A binder for this site on a flavin reductase family protein from Halobacteria faces mixed chemistry. Acidic side chains lie among aromatic rings and exposed backbone groups, so the binder must cover nonpolar surface while giving polar atoms partners to replace the water they lose.

The target sequence: MVSGDDFRTTLGTFATGVTVVTFTLDGDDHALTVNSFTSLSLDPPLVLWNCDVDASSHDLLEKADNYAVNILTEDQEELSTRFAGQHHEMDDPFEGIDLFRSETGAPIFEDTLAYLDCTIDARHEGGDHTIFVGRVEDAAVQNPDEQPLIFFRGNYEELAE

The starting binder, a nanobody: QVQLVESGGGVVQPGRSLRLSCAASGFTVNDYYMGWYRQAPGKQRELVASIAAGSDRTYYADSVKGRFTISRDNSKNTMYLQMNSLKPEDTAVYYCAKVDWDGGEILKFVWGQGTQVTVSS

All structures and binding effects described here are computed, and none has been measured. Residues are numbered sequentially along each chain, not by an antibody scheme. Each round is compared with the working design, the best variant so far.

## Round 1: G104T and E105F

What happens when the binder's CDR3 loop takes G104T and E105F together? The result is a predicted loss. G104 makes backbone hydrogen bonds with target N35 and S36, while E105 lies against target C51 and D52. The variant cannot be placed reliably; added bulk may be responsible, but neither substitution can be singled out.

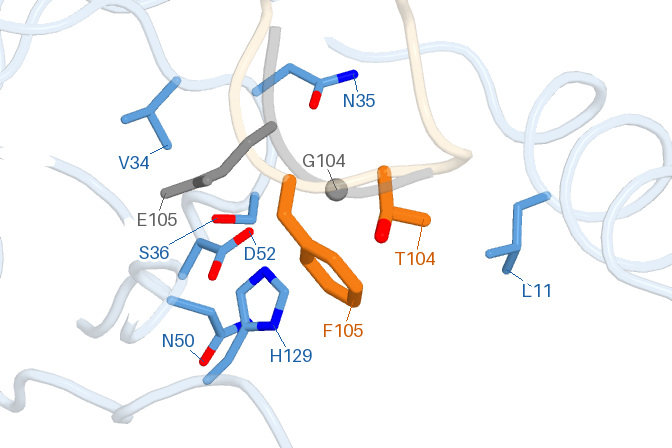
G104T and E105F near target N35, S36 and D52, with old side chains gray, new ones orange and target residues blue. Each close-up shows one of several predicted models, with close polar atoms joined by dashes; the text follows the consensus of the predictions, so the two can differ.

## Round 2: Y32R

How does Y32R in CDR1 fare? It is computed to be unfavorable. The tyrosine only grazes target R8, and the arginine variant has no dependable bound structure. Repulsion between the two arginines is one possible cause.

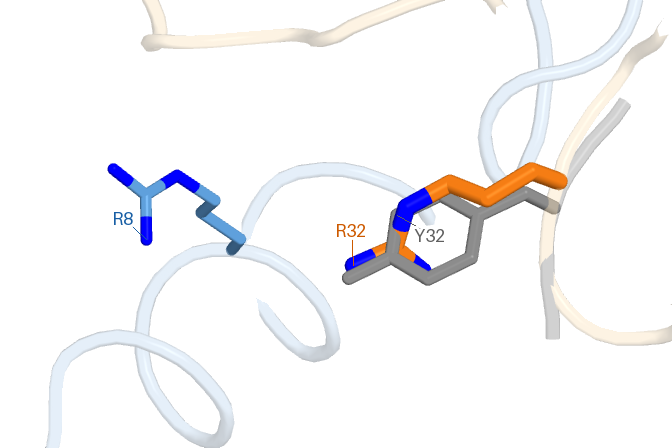
Y32R beside target R8.

## Round 3: K108E

What does the CDR3 charge reversal K108E do? It brings a predicted loss. The lysine hardly reaches target A84 and G85, and the variant's placement is uncertain, so the contacts offer no explanation.

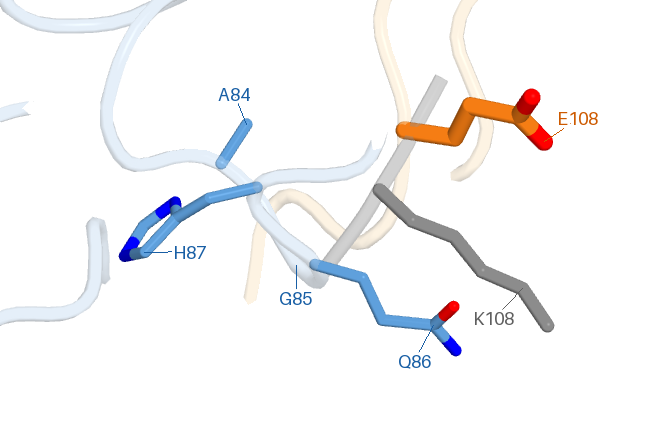
K108E near target A84, G85 and Q86.

## Round 4: E105I

What follows from E105I? Predicted binding weakens. The glutamate sits near the like charge of target D52, but also hydrogen-bonds to that residue's backbone. Isoleucine removes the charge along with any side-chain hydrogen bonding. No trustworthy complex emerges, though a branched, nonpolar group may be ill suited to these polar surroundings.

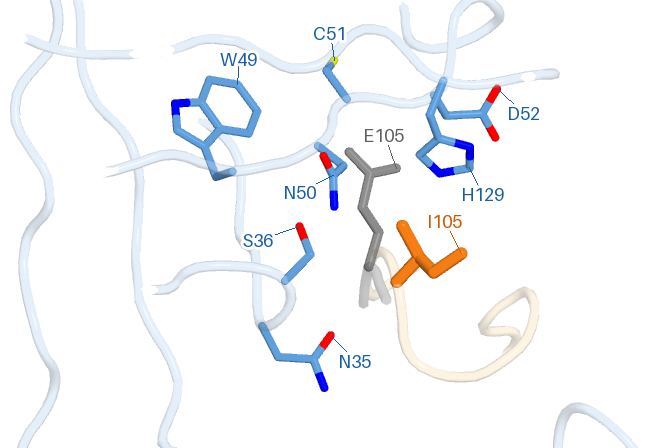
E105I among target N50, C51, D52 and H129.

## Round 5: Y33K

How does the interface respond to Y33K in CDR1? The substitution is computed to be unfavorable. Tyrosine hydrogen-bonds to target E77 and rests against both E77 and Y156. Lysine could in principle pair with the acid, but its position is unresolved, and it probably cannot replace the ring's packing.

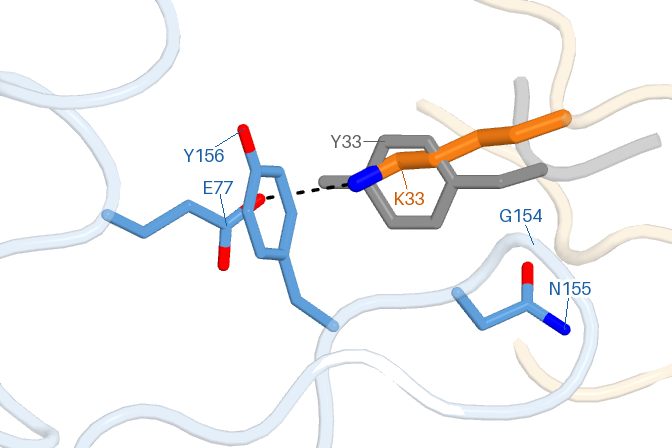
Y33K near target E77 and Y156.

## Round 6: E105S

What is the effect of E105S? It gives a predicted gain and enters the working design. In place of glutamate's contacts with target C51 and D52, serine touches N50, hydrogen-bonds to H129 and pairs its backbone with that of N35. Binder G104 loses its backbone bonds, while binder L107 gains one with target T33.

Isoleucine also removes the charge, so relief from repulsion seems insufficient by itself. A small, polar side chain probably lets the loop settle differently.

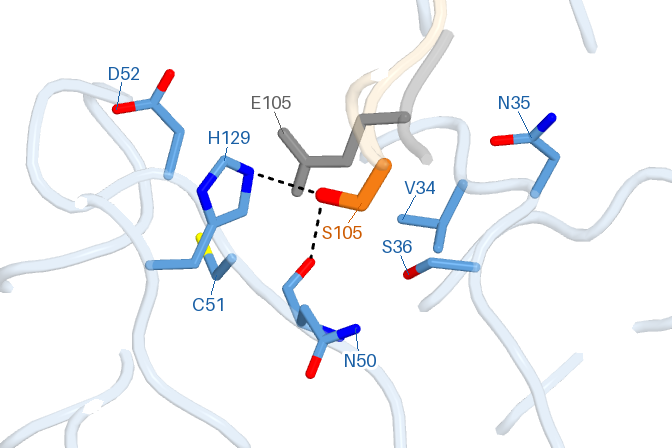
E105S among target N35, N50, D52 and H129.

## Round 7: F109A

What comes of trimming a CDR3 ring with F109A? The change is computed to be favorable and is carried forward. Alanine gives up contact with target T81 and Y156, but still touches A84 and keeps the backbone bond to it. Binder Y37, in the framework, now meets target E78 and hydrogen-bonds to T81. Removing the ring may let the framework approach this helix.

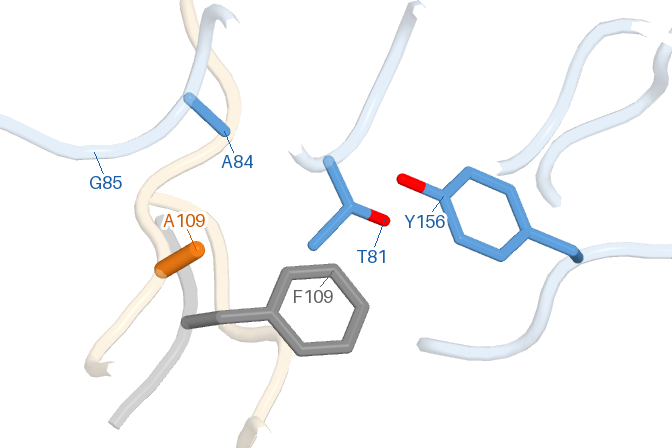
F109A near target T81, A84 and Y156.

## Round 8: A53R and I106E

How do A53R in CDR2 and I106E in CDR3 perform together? They yield a predicted gain, and both join the working design. R53 keeps alanine's backbone hydrogen bond to target N155, adds a bond to the backbone of R153 and lies along G154 and N155. Position 106 only skims the target around L32 to V34, before and after. Binder L107 also gains a backbone bond with target G85. The arginine's contacts are suggestive, but the credit belongs to the pair.

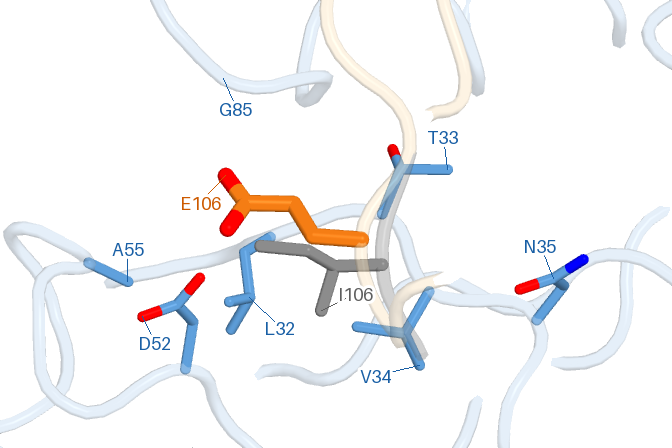
I106E near target L32, T33, V34 and D52.

## Round 9: D102Y

What does D102Y in CDR3 produce? A predicted loss. Aspartate has only a glancing contact with target R8, and tyrosine finds no lasting partner. Binder W101 loses its hydrogen bond to target N35 and the bonds of binder S105 rearrange, suggesting an indirect cost within the loop.

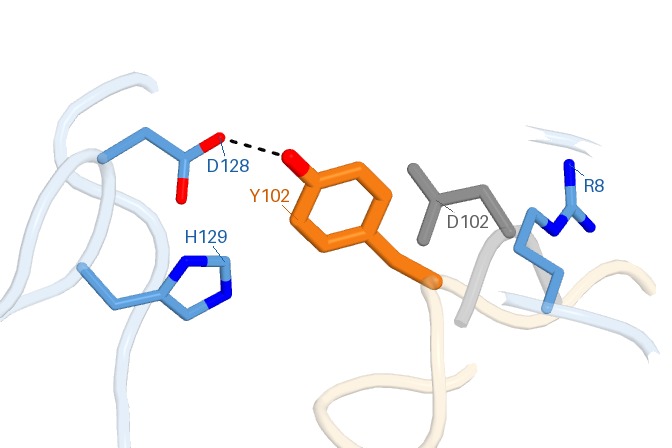
D102Y near target R8, D128 and H129.

## Round 10: A109D

Where does A109D leave the design? With a large predicted loss. Aspartate presses against target T81 and A84, and the backbone bond at this position shifts from target G85, its partner in the working design, to A84. The likely penalty is a carboxylate partly shielded from water with no compensating charge.

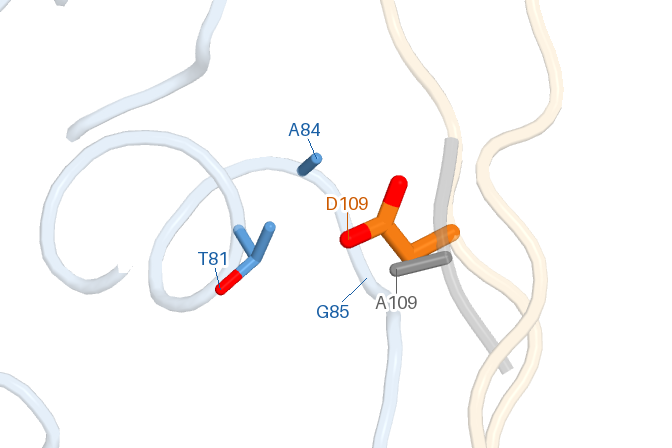
A109D beside target T81, A84 and G85.

## Round 11: E106N and K108S

What if E106N and K108S replace two charges with neutral polar groups? The pair is computed to be unfavorable. Both positions remain marginal to the interface, but binder W101 loses contact with target R8, and binder D102 comes near the like charge of target D52. The loop may shift, although the two substitutions' effects cannot be separated.

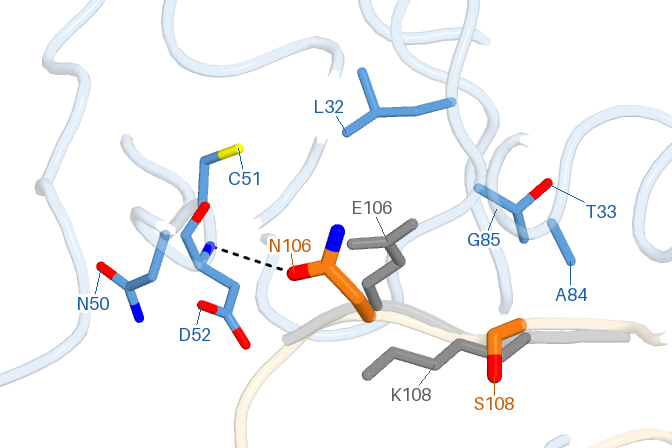
E106N and K108S near target T33, D52, A84 and G85.

## Round 12: V99Y

How does V99Y in CDR3 turn out? The predicted loss is large. Valine sits against target Y156, whereas tyrosine merely brushes T81. Binder Y37 also loses its hydrogen bond to target E77 and its contact with E78. Despite new framework contacts elsewhere, the larger ring appears to disturb how the binder seats.

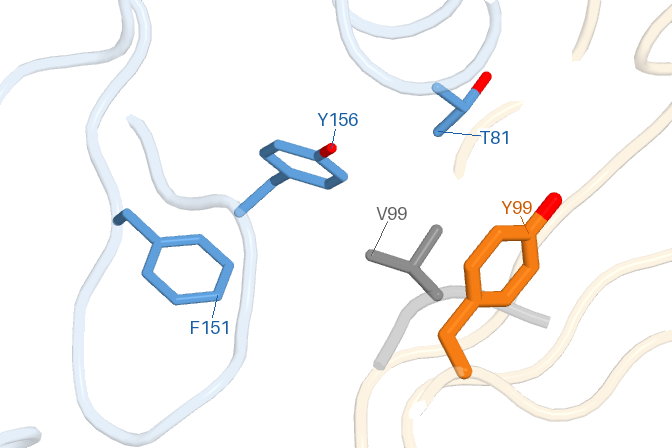
V99Y near target T81, F151 and Y156.

## Round 13: R57K

What difference does R57K in CDR2 make? Predicted binding is essentially unchanged, and the working design keeps arginine. Either side chain forms a salt bridge with target E157, suggesting that the positive charge matters more than its shape.

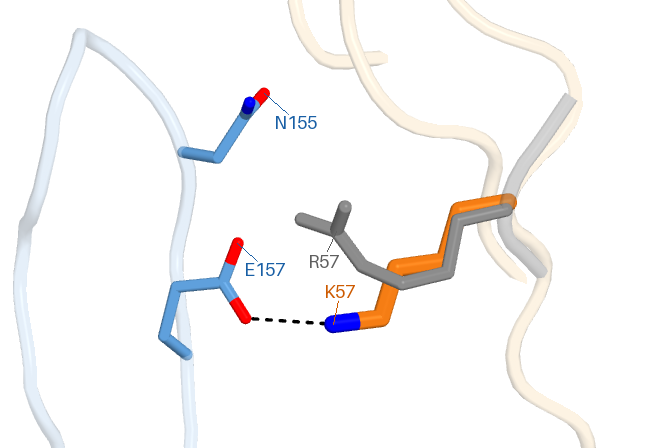
R57K near target N155 and E157.

## Round 14: A109V

How does A109V compare? It is computed to be about neutral, so alanine stays. Valine retains the backbone bond with target G85 and adds contact with T81 and A84, while binder Y37 loses its hold on target E77 and E78. These and other framework shifts may offset one another.

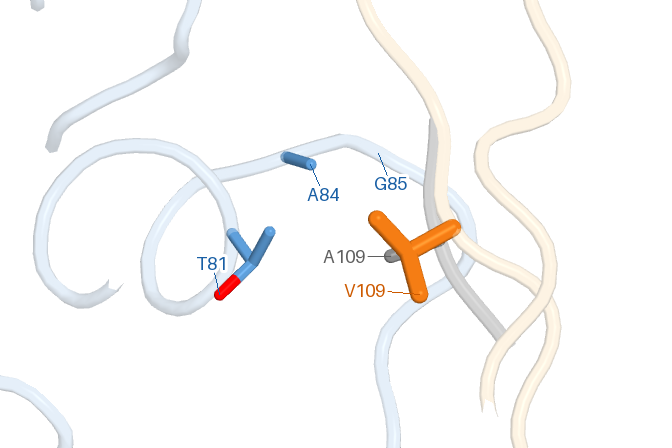
A109V beside target T81, A84 and G85.

## Round 15: K108H

What results from K108H? There is no appreciable predicted change, and lysine remains. Both residues make only faint contact with target A84 and G85, consistent with a peripheral position, though the earlier glutamate result shows that its tolerance has limits.

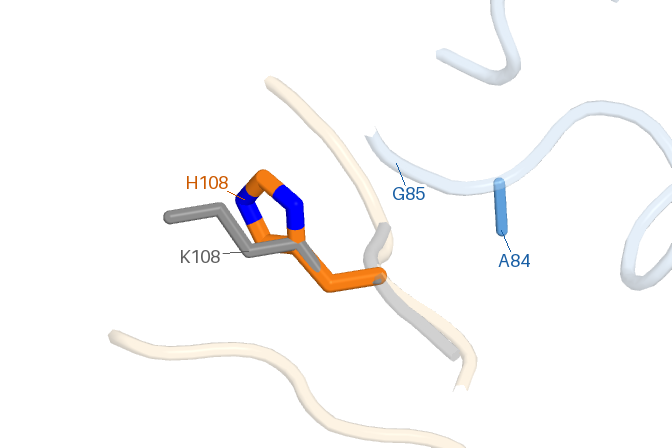
K108H near target A84 and G85.

## What the predictions favor

The best design overall carries A53R, E105S, I106E and F109A. It shows a large predicted gain over the start, and its interface is modelled with confidence.

Its sequence: QVQLVESGGGVVQPGRSLRLSCAASGFTVNDYYMGWYRQAPGKQRELVASIARGSDRTYYADSVKGRFTISRDNSKNTMYLQMNSLKPEDTAVYYCAKVDWDGGSELKAVWGQGTQVTVSS

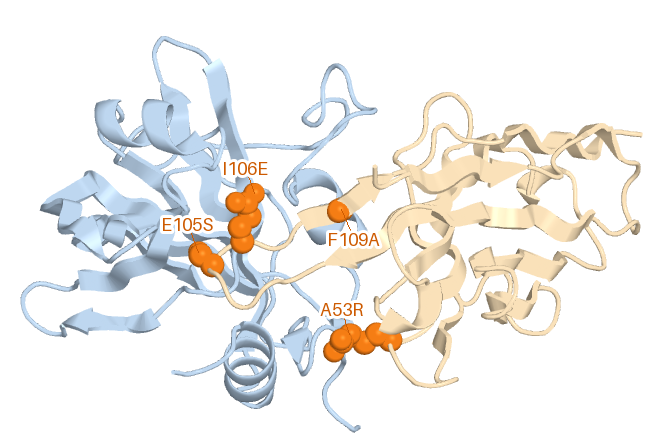
The final complex, with the target pale blue, the binder pale orange and side chains that differ from the start as orange spheres.

In the modelled interface, binder V99, W101 and L107 cover a surface that includes target L11, F151 and Y156, while binder S105, L107 and A109 anchor CDR3 through backbone hydrogen bonds. Binder Y33 and Y37 engage the target helix around E77, and binder R53 and R57 reach the target stretch from R153 to E157. The roles of Y37, W101 and L107 rest on contacts alone.

On the binder, the predictions favor a small polar residue at 105, a small nonpolar one at 109, valine at 99 and tyrosine at 33, with either arginine or lysine at 57. R53 and E106 are favored as a pair. They weigh most heavily against aspartate at 109 and tyrosine at 99, and also disfavor a bulky hydrophobe at 105. Even positions that scarcely meet the target deserve care, since Y32R, D102Y and K108E each bring a predicted loss.